# A nanobody against the helical face of RadA

The nanobody covered a largely helical surface of RadA, a DNA repair protein from Ruminococcus bicirculans, where nonpolar side chains lay among polar and charged ones.

Target sequence: MGTLDVYLNIVGGLRLDDTACDLAVVLAVTSSLMDKAIPDDMLAIGEVGLGGEVRSVGNIDTRLREAARIGFSRVVLPKHSLAQLDTKQYPALELLGVSSIRSAIALL

Starting nanobody: QVQLQESGGGLVQAGGSLRLSCAASGTIFRNYAMGWYRQAPGKERELVAGIINNEYAFYADSVKSRFTISRDNAKNTVYLQMNSLKPEDTAVYYCAAVRFRNSRYKYWGQGTQVTVSS

Computed backbone of the complex, before any changes:
């Protein structure tokens, strides 16, 4: 429990200005260890808590519009955030809600 | 920047156990996700197990339920407990580290030989 959380806290105090990228960082290191590329069309957004839970982040609508504009087609995001969205506003995106890093890693 | 040194390899009879250790130095250990890989002669290096933090680990199908990866951040060390060893587990085992926030490079140890005799 403490290792990833402690890393995020230490790095966040110096270099992590936006915890919304925590989930992407976890997927990137897992992808690297597995030698398994993250699909080019996949973006991850979410904060990761102490127990590996995936938490909601601010400005989710803005982030999703930008993801679509850049050309992503799949977004992994906090399950709670997904439940509160009008997904019809994002017809170009497949929205994949997760509640934990375990569930997110399973999508690789 | 990070330096990794494996130990604990050796010769063991089939069905036996070994515990590998990998000591990390030259950096802040908790900034890294860790993995164990192995390479048998004539084969490609393959992932055996990875660990993101003390709560999340993952394994190759060939070693699930027999091997356990763990880490001790106070000792800057990652471990691989290998139980119920089989001759096909014979390989050089490598420790690797991937830095959070800059996962472009994998840093490798020198390797430790594990030989499982029938």

Numbering runs sequentially along each chain, without an antibody scheme. All structures and outcomes here came from computational prediction, and real binding might differ. Each variant was made from, and compared with, the best design so far: the incumbent. Every change was to the nanobody.

## G to Y at position 35, F to G at position 58

In CDR1, G35 grazed target L33, while F58 in CDR2 rested against target T30, L33 and M34. The modelled interface deteriorated sharply, leaving no reliable pose. Added bulk at 35 or the missing ring at 58 could have been responsible.

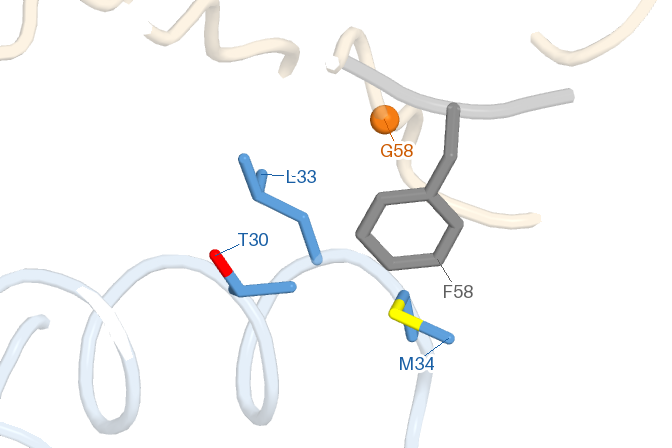
F to G at position 58 beside target T30, L33 and M34, with the old side chain gray, the new orange and target residues blue. Dashes in these pictures mark polar contacts in a single prediction; a bond that most other predictions lack is treated as absent in the text.

## K to H at position 106

K106 in CDR3 formed a salt bridge with target D35 and a hydrogen bond to the backbone of target S32. With this change alone, the modelled interface deteriorated severely. No dependable pose emerged, perhaps because histidine is shorter, wider and mostly uncharged.

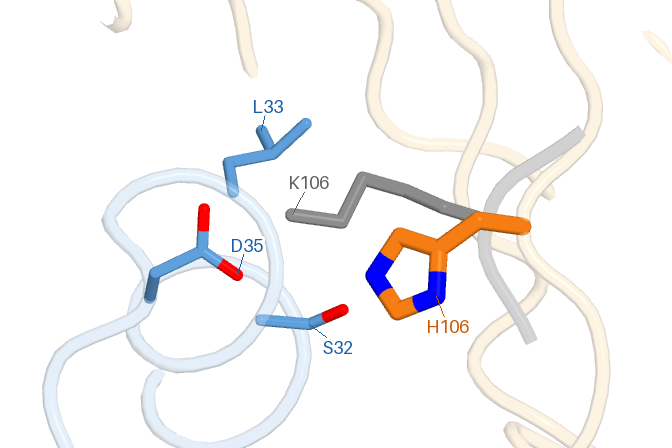
K to H at position 106, overlaid on the incumbent's pose near target S32, L33 and D35.

## N to Q at position 53

N53 in CDR2 had no steady partner. The modelled interface held level, and the incumbent stayed. Glutamine brushed target V48, G49 and I101; elsewhere, nanobody E55 met target G51 and nanobody R104 paired with target D5. These contacts brought no clear benefit.

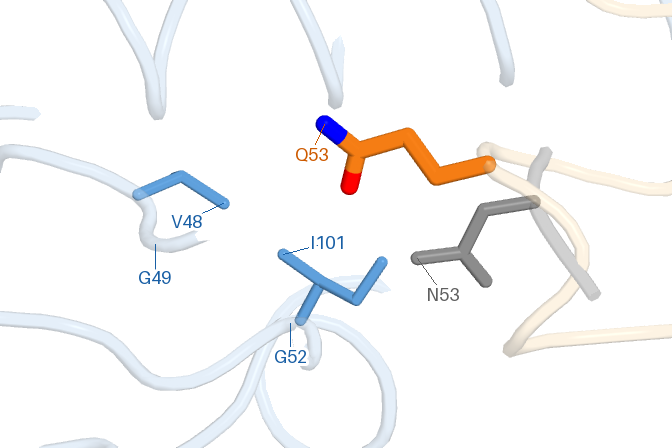
N to Q at position 53 near target V48, G49 and I101, with the old nanobody overlaid on the new pose.

## A to P at position 33, E to D at 55, F to Y at 58, S to T at 103

A33 and CDR3's S103 both lay against target V29, and S103 made a backbone hydrogen bond to target S32. F58 covered target T30, L33 and M34; E55 had no lasting contact. The modelled interface deteriorated badly. With no trustworthy pose, the cause remained open, though even modest changes can crowd close packing.

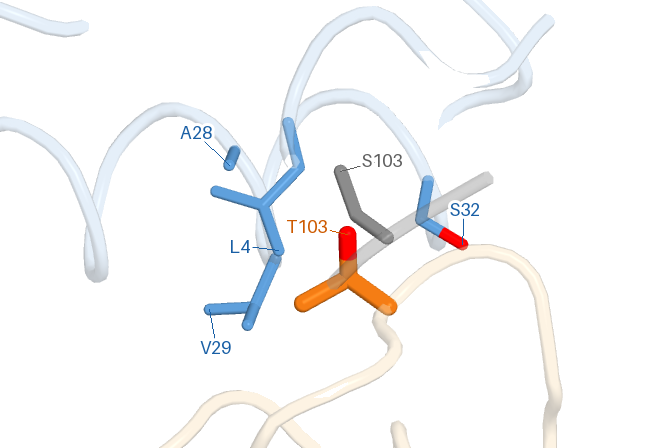
S to T at position 103 beside target A28, V29 and S32.

## E to L at position 55, K to R at 106

E55 lacked a partner, whereas K106 held target S32 and D35. A steep deterioration of the modelled interface followed, and the pose became uncertain. Arginine preserved the charge, so its broader tip may have fitted poorly, unless the leucine was to blame.

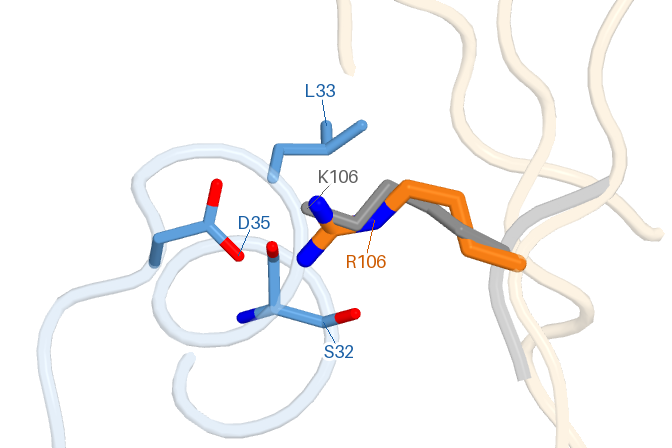
K to R at position 106, overlaid on the incumbent's pose near target S32 and D35.

## R to W at position 30, M to W at 34, V to Y at 98, S to Y at 103

In CDR1, R30 made no steady contact and M34 skimmed target L33. In CDR3, V98 sat against target V29, S32 and L33, and S103 against V29 and S32. The modelled interface deteriorated greatly, with no credible placement. So many large rings plausibly overcrowded the loops.

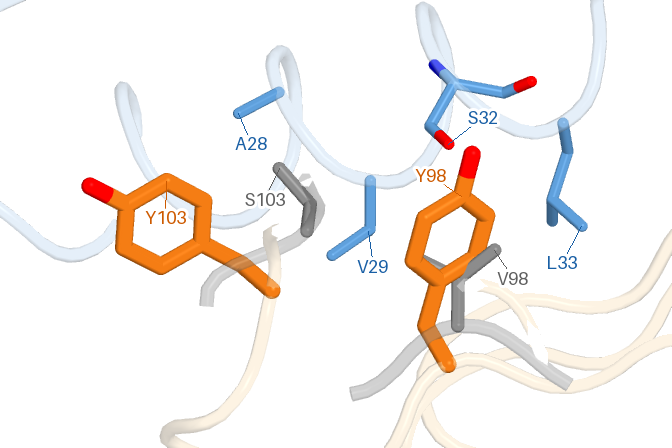
V to Y at position 98 and S to Y at 103, overlaid on the incumbent's pose near target V29, S32 and L33.

## E to Q at position 55, K to Y at 106

The starting points were again the unpartnered E55 and K106, bonded to target S32 and D35. Here the modelled interface deteriorated drastically, and no pose was convincing. Tyrosine may have been too bulky at 106, although the change at 55 was not tested separately.

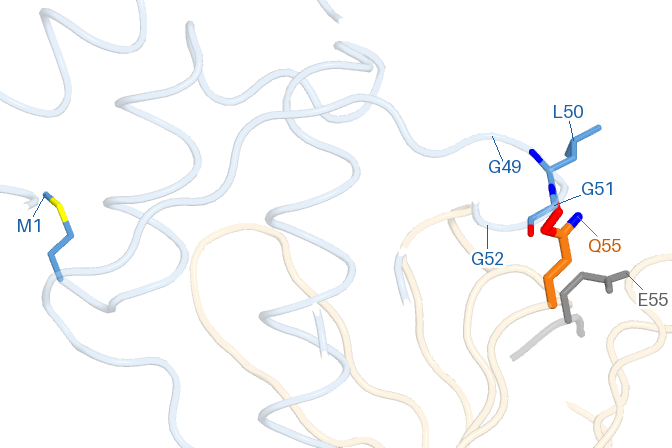
E to Q at position 55 near target L50, G51 and G52.

## G to D at position 35, I to S at 52, N to Q at 53, R to L at 101

G35 grazed target L33, I52 grazed target V29, T30 and L33, and N53 was free. R101 in CDR3 leaned on target L16 and V25 and paired with D22. The modelled interface deteriorated heavily, yielding no reliable pose. Glutamine at 53 had been tolerated alone, so the other changes were likelier causes.

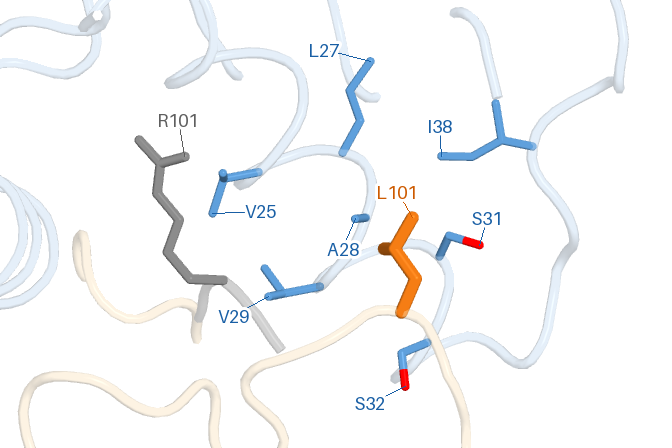
R to L at position 101, overlaid on the incumbent's pose near target V25, A28 and V29.

## G to D at position 35, N to F at 53

G35 lightly touched target L33; N53 had no regular contact. Together, the changes made the modelled interface deteriorate sharply and left the pose unresolved. A carboxylate beside leucine seemed unfavorable, but the phenylalanine could also have contributed.

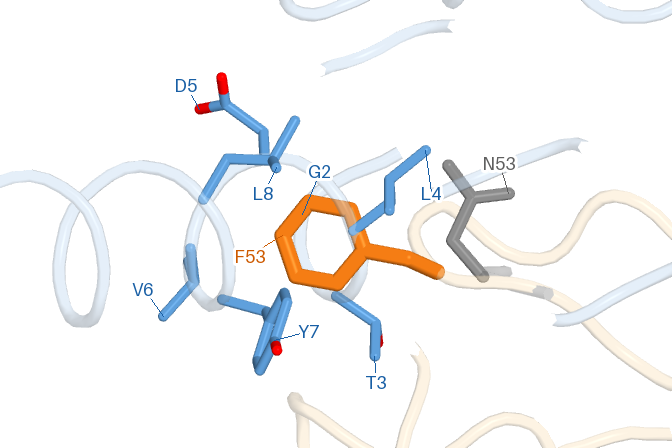
N to F at position 53, overlaid on the incumbent's pose near target L4, D5 and L8.

## I to L at position 52

I52 in CDR2 only skimmed target V29, T30 and L33. The modelled interface improved, making this variant the incumbent. The pose shifted: leucine brushed target V26, V29, T30 and I101, and nanobody S103 gained a hydrogen bond to target D5. Moving the side chain's branch outward may have let the nanobody settle better.

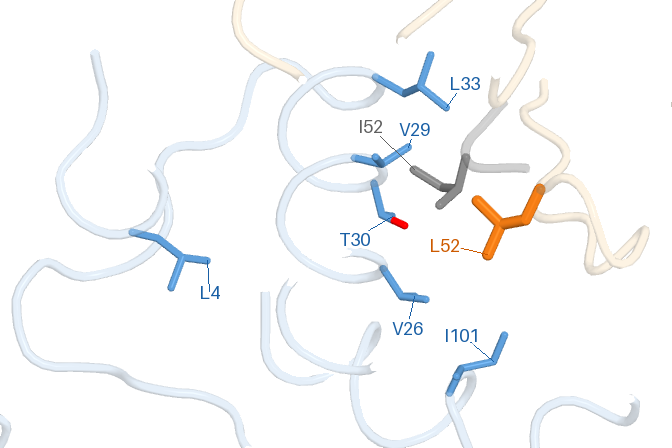
I to L at position 52 among target V26, V29, T30 and I101.

## G to S at position 35, R to I at 101

G35 bordered target L33. R101 now hydrogen-bonded to the backbone of target L16, paired with D22 and rested on V25. The modelled interface deteriorated severely, without a dependable pose. Every replacement of G35 had gone this way, suggesting little room there, though none was tested alone.

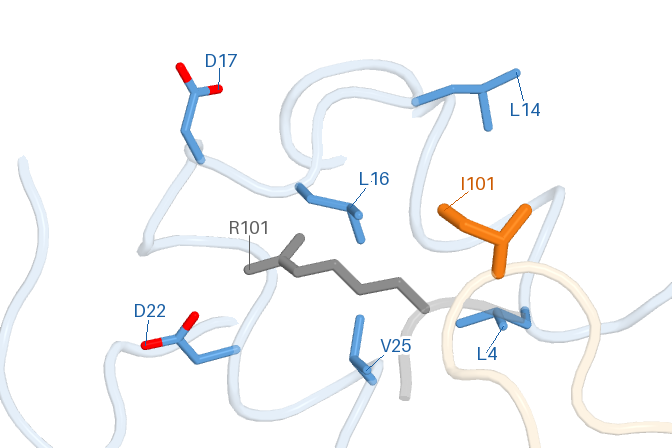
R to I at position 101 near target L16, D22 and V25.

## A to V at position 33, M to E at 34, F to Y at 58, S to Y at 103

A33 met target V29, nanobody M34 grazed target L33, and F58 covered target T30, L33 and M34. S103 engaged target D5, A28, V29 and S32. The deterioration of the modelled interface was large, and no pose held. Crowding was possible, as was disruption of the nanobody's core, into which position 34 usually points.

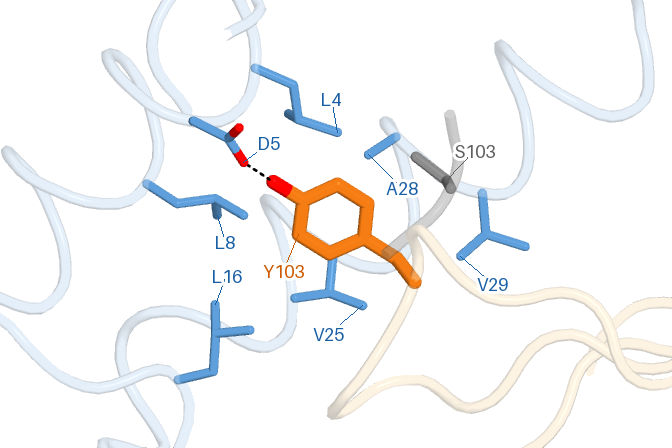
S to Y at position 103 near target D5, A28 and V29.

## R to Q at position 101, K to M at 106

R101 engaged target L16, D22 and V25, and K106 bonded to target S32 and D35. The modelled interface deteriorated, though a pose survived. Glutamine found no steady partner, methionine lay against target S32 and L33, and nanobody S103 lost its bond to target D5. Losing the salt bridges probably hurt, while methionine's slender, lysine-like shape may have preserved the fit.

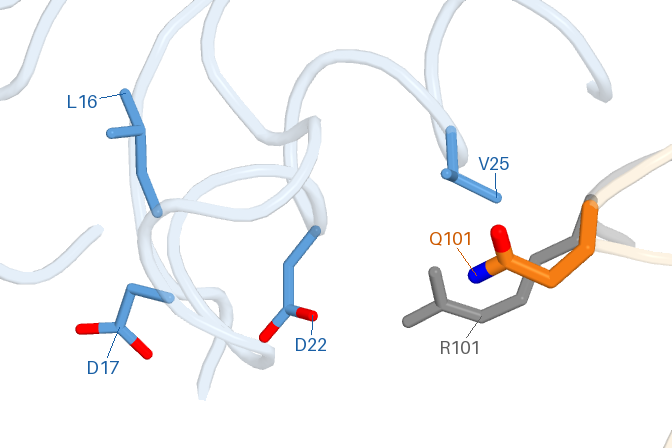
R to Q at position 101 near target L16, D22 and V25.

## E to G at position 55, Y to E at 56, F to L at 58, S to P at 103

In CDR2, E55 was free, Y56 lay on target I101, R102 and I105, and F58 on target T30, L33 and M34. S103 touched target D5, A28, V29 and S32. The modelled interface improved, and all four changes entered the incumbent.

E56 kept contact with target I101 and formed a salt bridge with R102. P103 nestled against target L8, A28 and V29, retaining the backbone bond to S32. G55 remained free, and L58 merely brushed target T30 and M34. Nanobody V98 lost its packing on target V29, as did nanobody R101 on target V25. The charge pairing and proline's compact, rigid ring were plausible benefits, but neither was isolated.

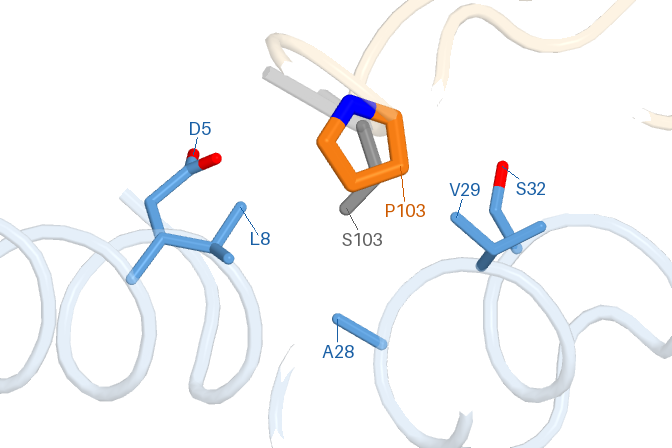
S to P at position 103 beside target L8, A28, V29 and S32.

## L to Y at position 52, F to Y at 100

L52 lightly touched target V26, V29, T30, L33, I101 and I105, while F100 in CDR3 rested on target V25 and V29. This pair improved the modelled interface and was carried forward.

Y52 pressed against target V29, L33 and I105 and hydrogen-bonded to T30; Y100 kept its predecessor's partners. Nanobody A57 gained a backbone hydrogen bond to target R102, and nanobody V98 regained target V29. Tyrosine at 52 seemed to fill a loosely occupied space while offering a polar tip, although the credit could not be divided.

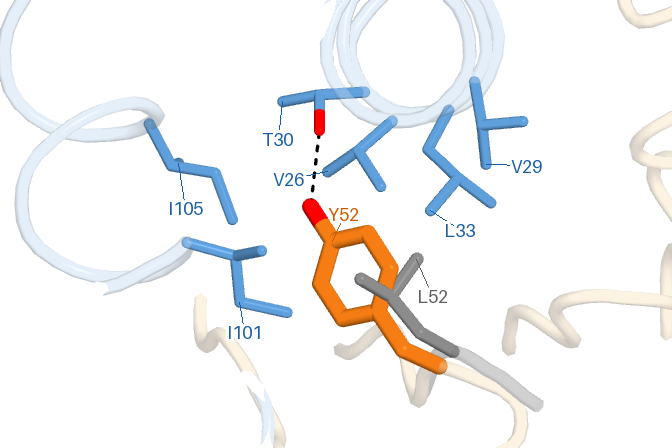
L to Y at position 52 among target V29, T30, L33 and I105.

## R to E at position 101, R to Y at 104

R101 by now only grazed target L16, whereas R104 in CDR3 paired with target D5 and lay against L8. The modelled interface was essentially unchanged, so the incumbent remained. E101 had no steady contact, and Y104 covered target L4, D5 and L8. Ring packing may have offset the lost salt bridge.

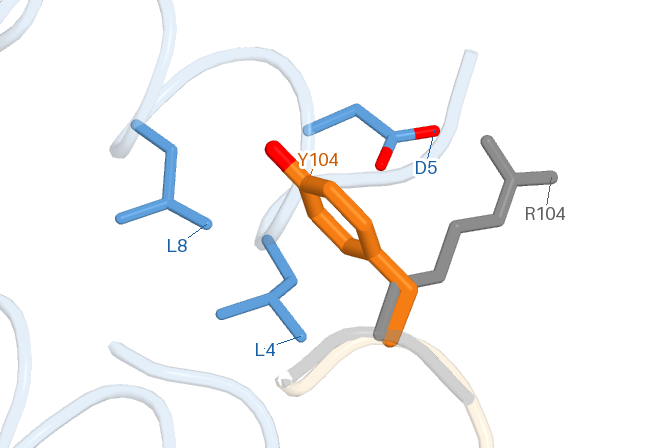
R to Y at position 104 beside target L4, D5 and L8.

## R to K at position 104

R104 again began against target D5 and L8. Neither improvement nor deterioration was evident in the modelled interface, and arginine was retained. Lysine lay against target M1 instead, suggesting that the salt bridge was dispensable.

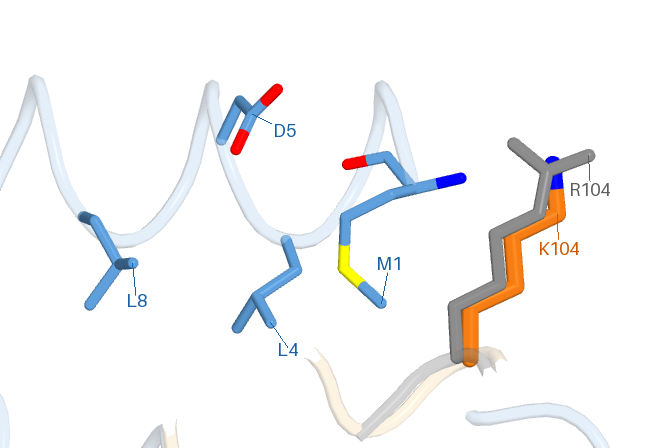
R to K at position 104 near target M1, D5 and L8.

## What the predictions favored

The best design was the incumbent carrying Y52, G55, E56, L58, Y100 and P103. Its modelled interface improved greatly on the start, although confidence in it was moderate.

Final nanobody: QVQLQESGGGLVQAGGSLRLSCAASGTIFRNYAMGWYRQAPGKERELVAGIYNNGEALYADSVKSRFTISRDNAKNTVYLQMNSLKPEDTAVYYCAAVRYRNPRYKYWGQGTQVTVSS

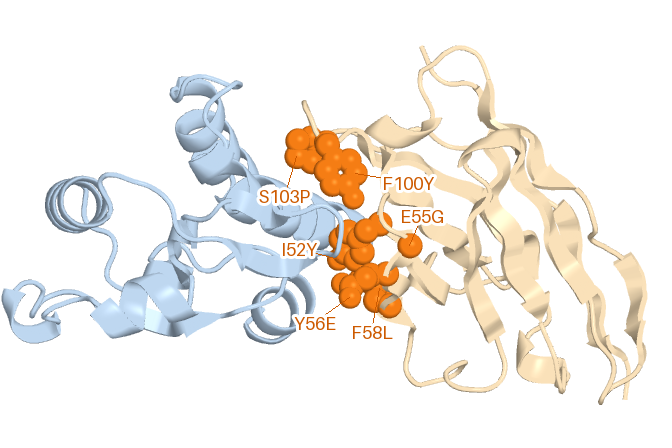
The final complex, with the target pale blue, the nanobody pale orange and side chains differing from the start as orange spheres.

The predictions favored close nonpolar packing around target V29 and L33. The nanobody supplied a ring with a hydroxyl for target T30 at 52, valine at 98, an aromatic ring at 100 and compact proline at 103. From the framework, Y37 bonded to the backbone of target L33, and L47 rested on target M34.

Around that patch, they favored complementary charges: nanobody E56 for target R102, and nanobody K106 for target D35. Nanobody positions 101 and 104 appeared more forgiving in the final pose.

Replacing nanobody K106 was disfavored, even with arginine. So were combinations that put a side chain at 35, enlarged A33, or placed tyrosine at 58 or 103, although those warnings came only from changes made together.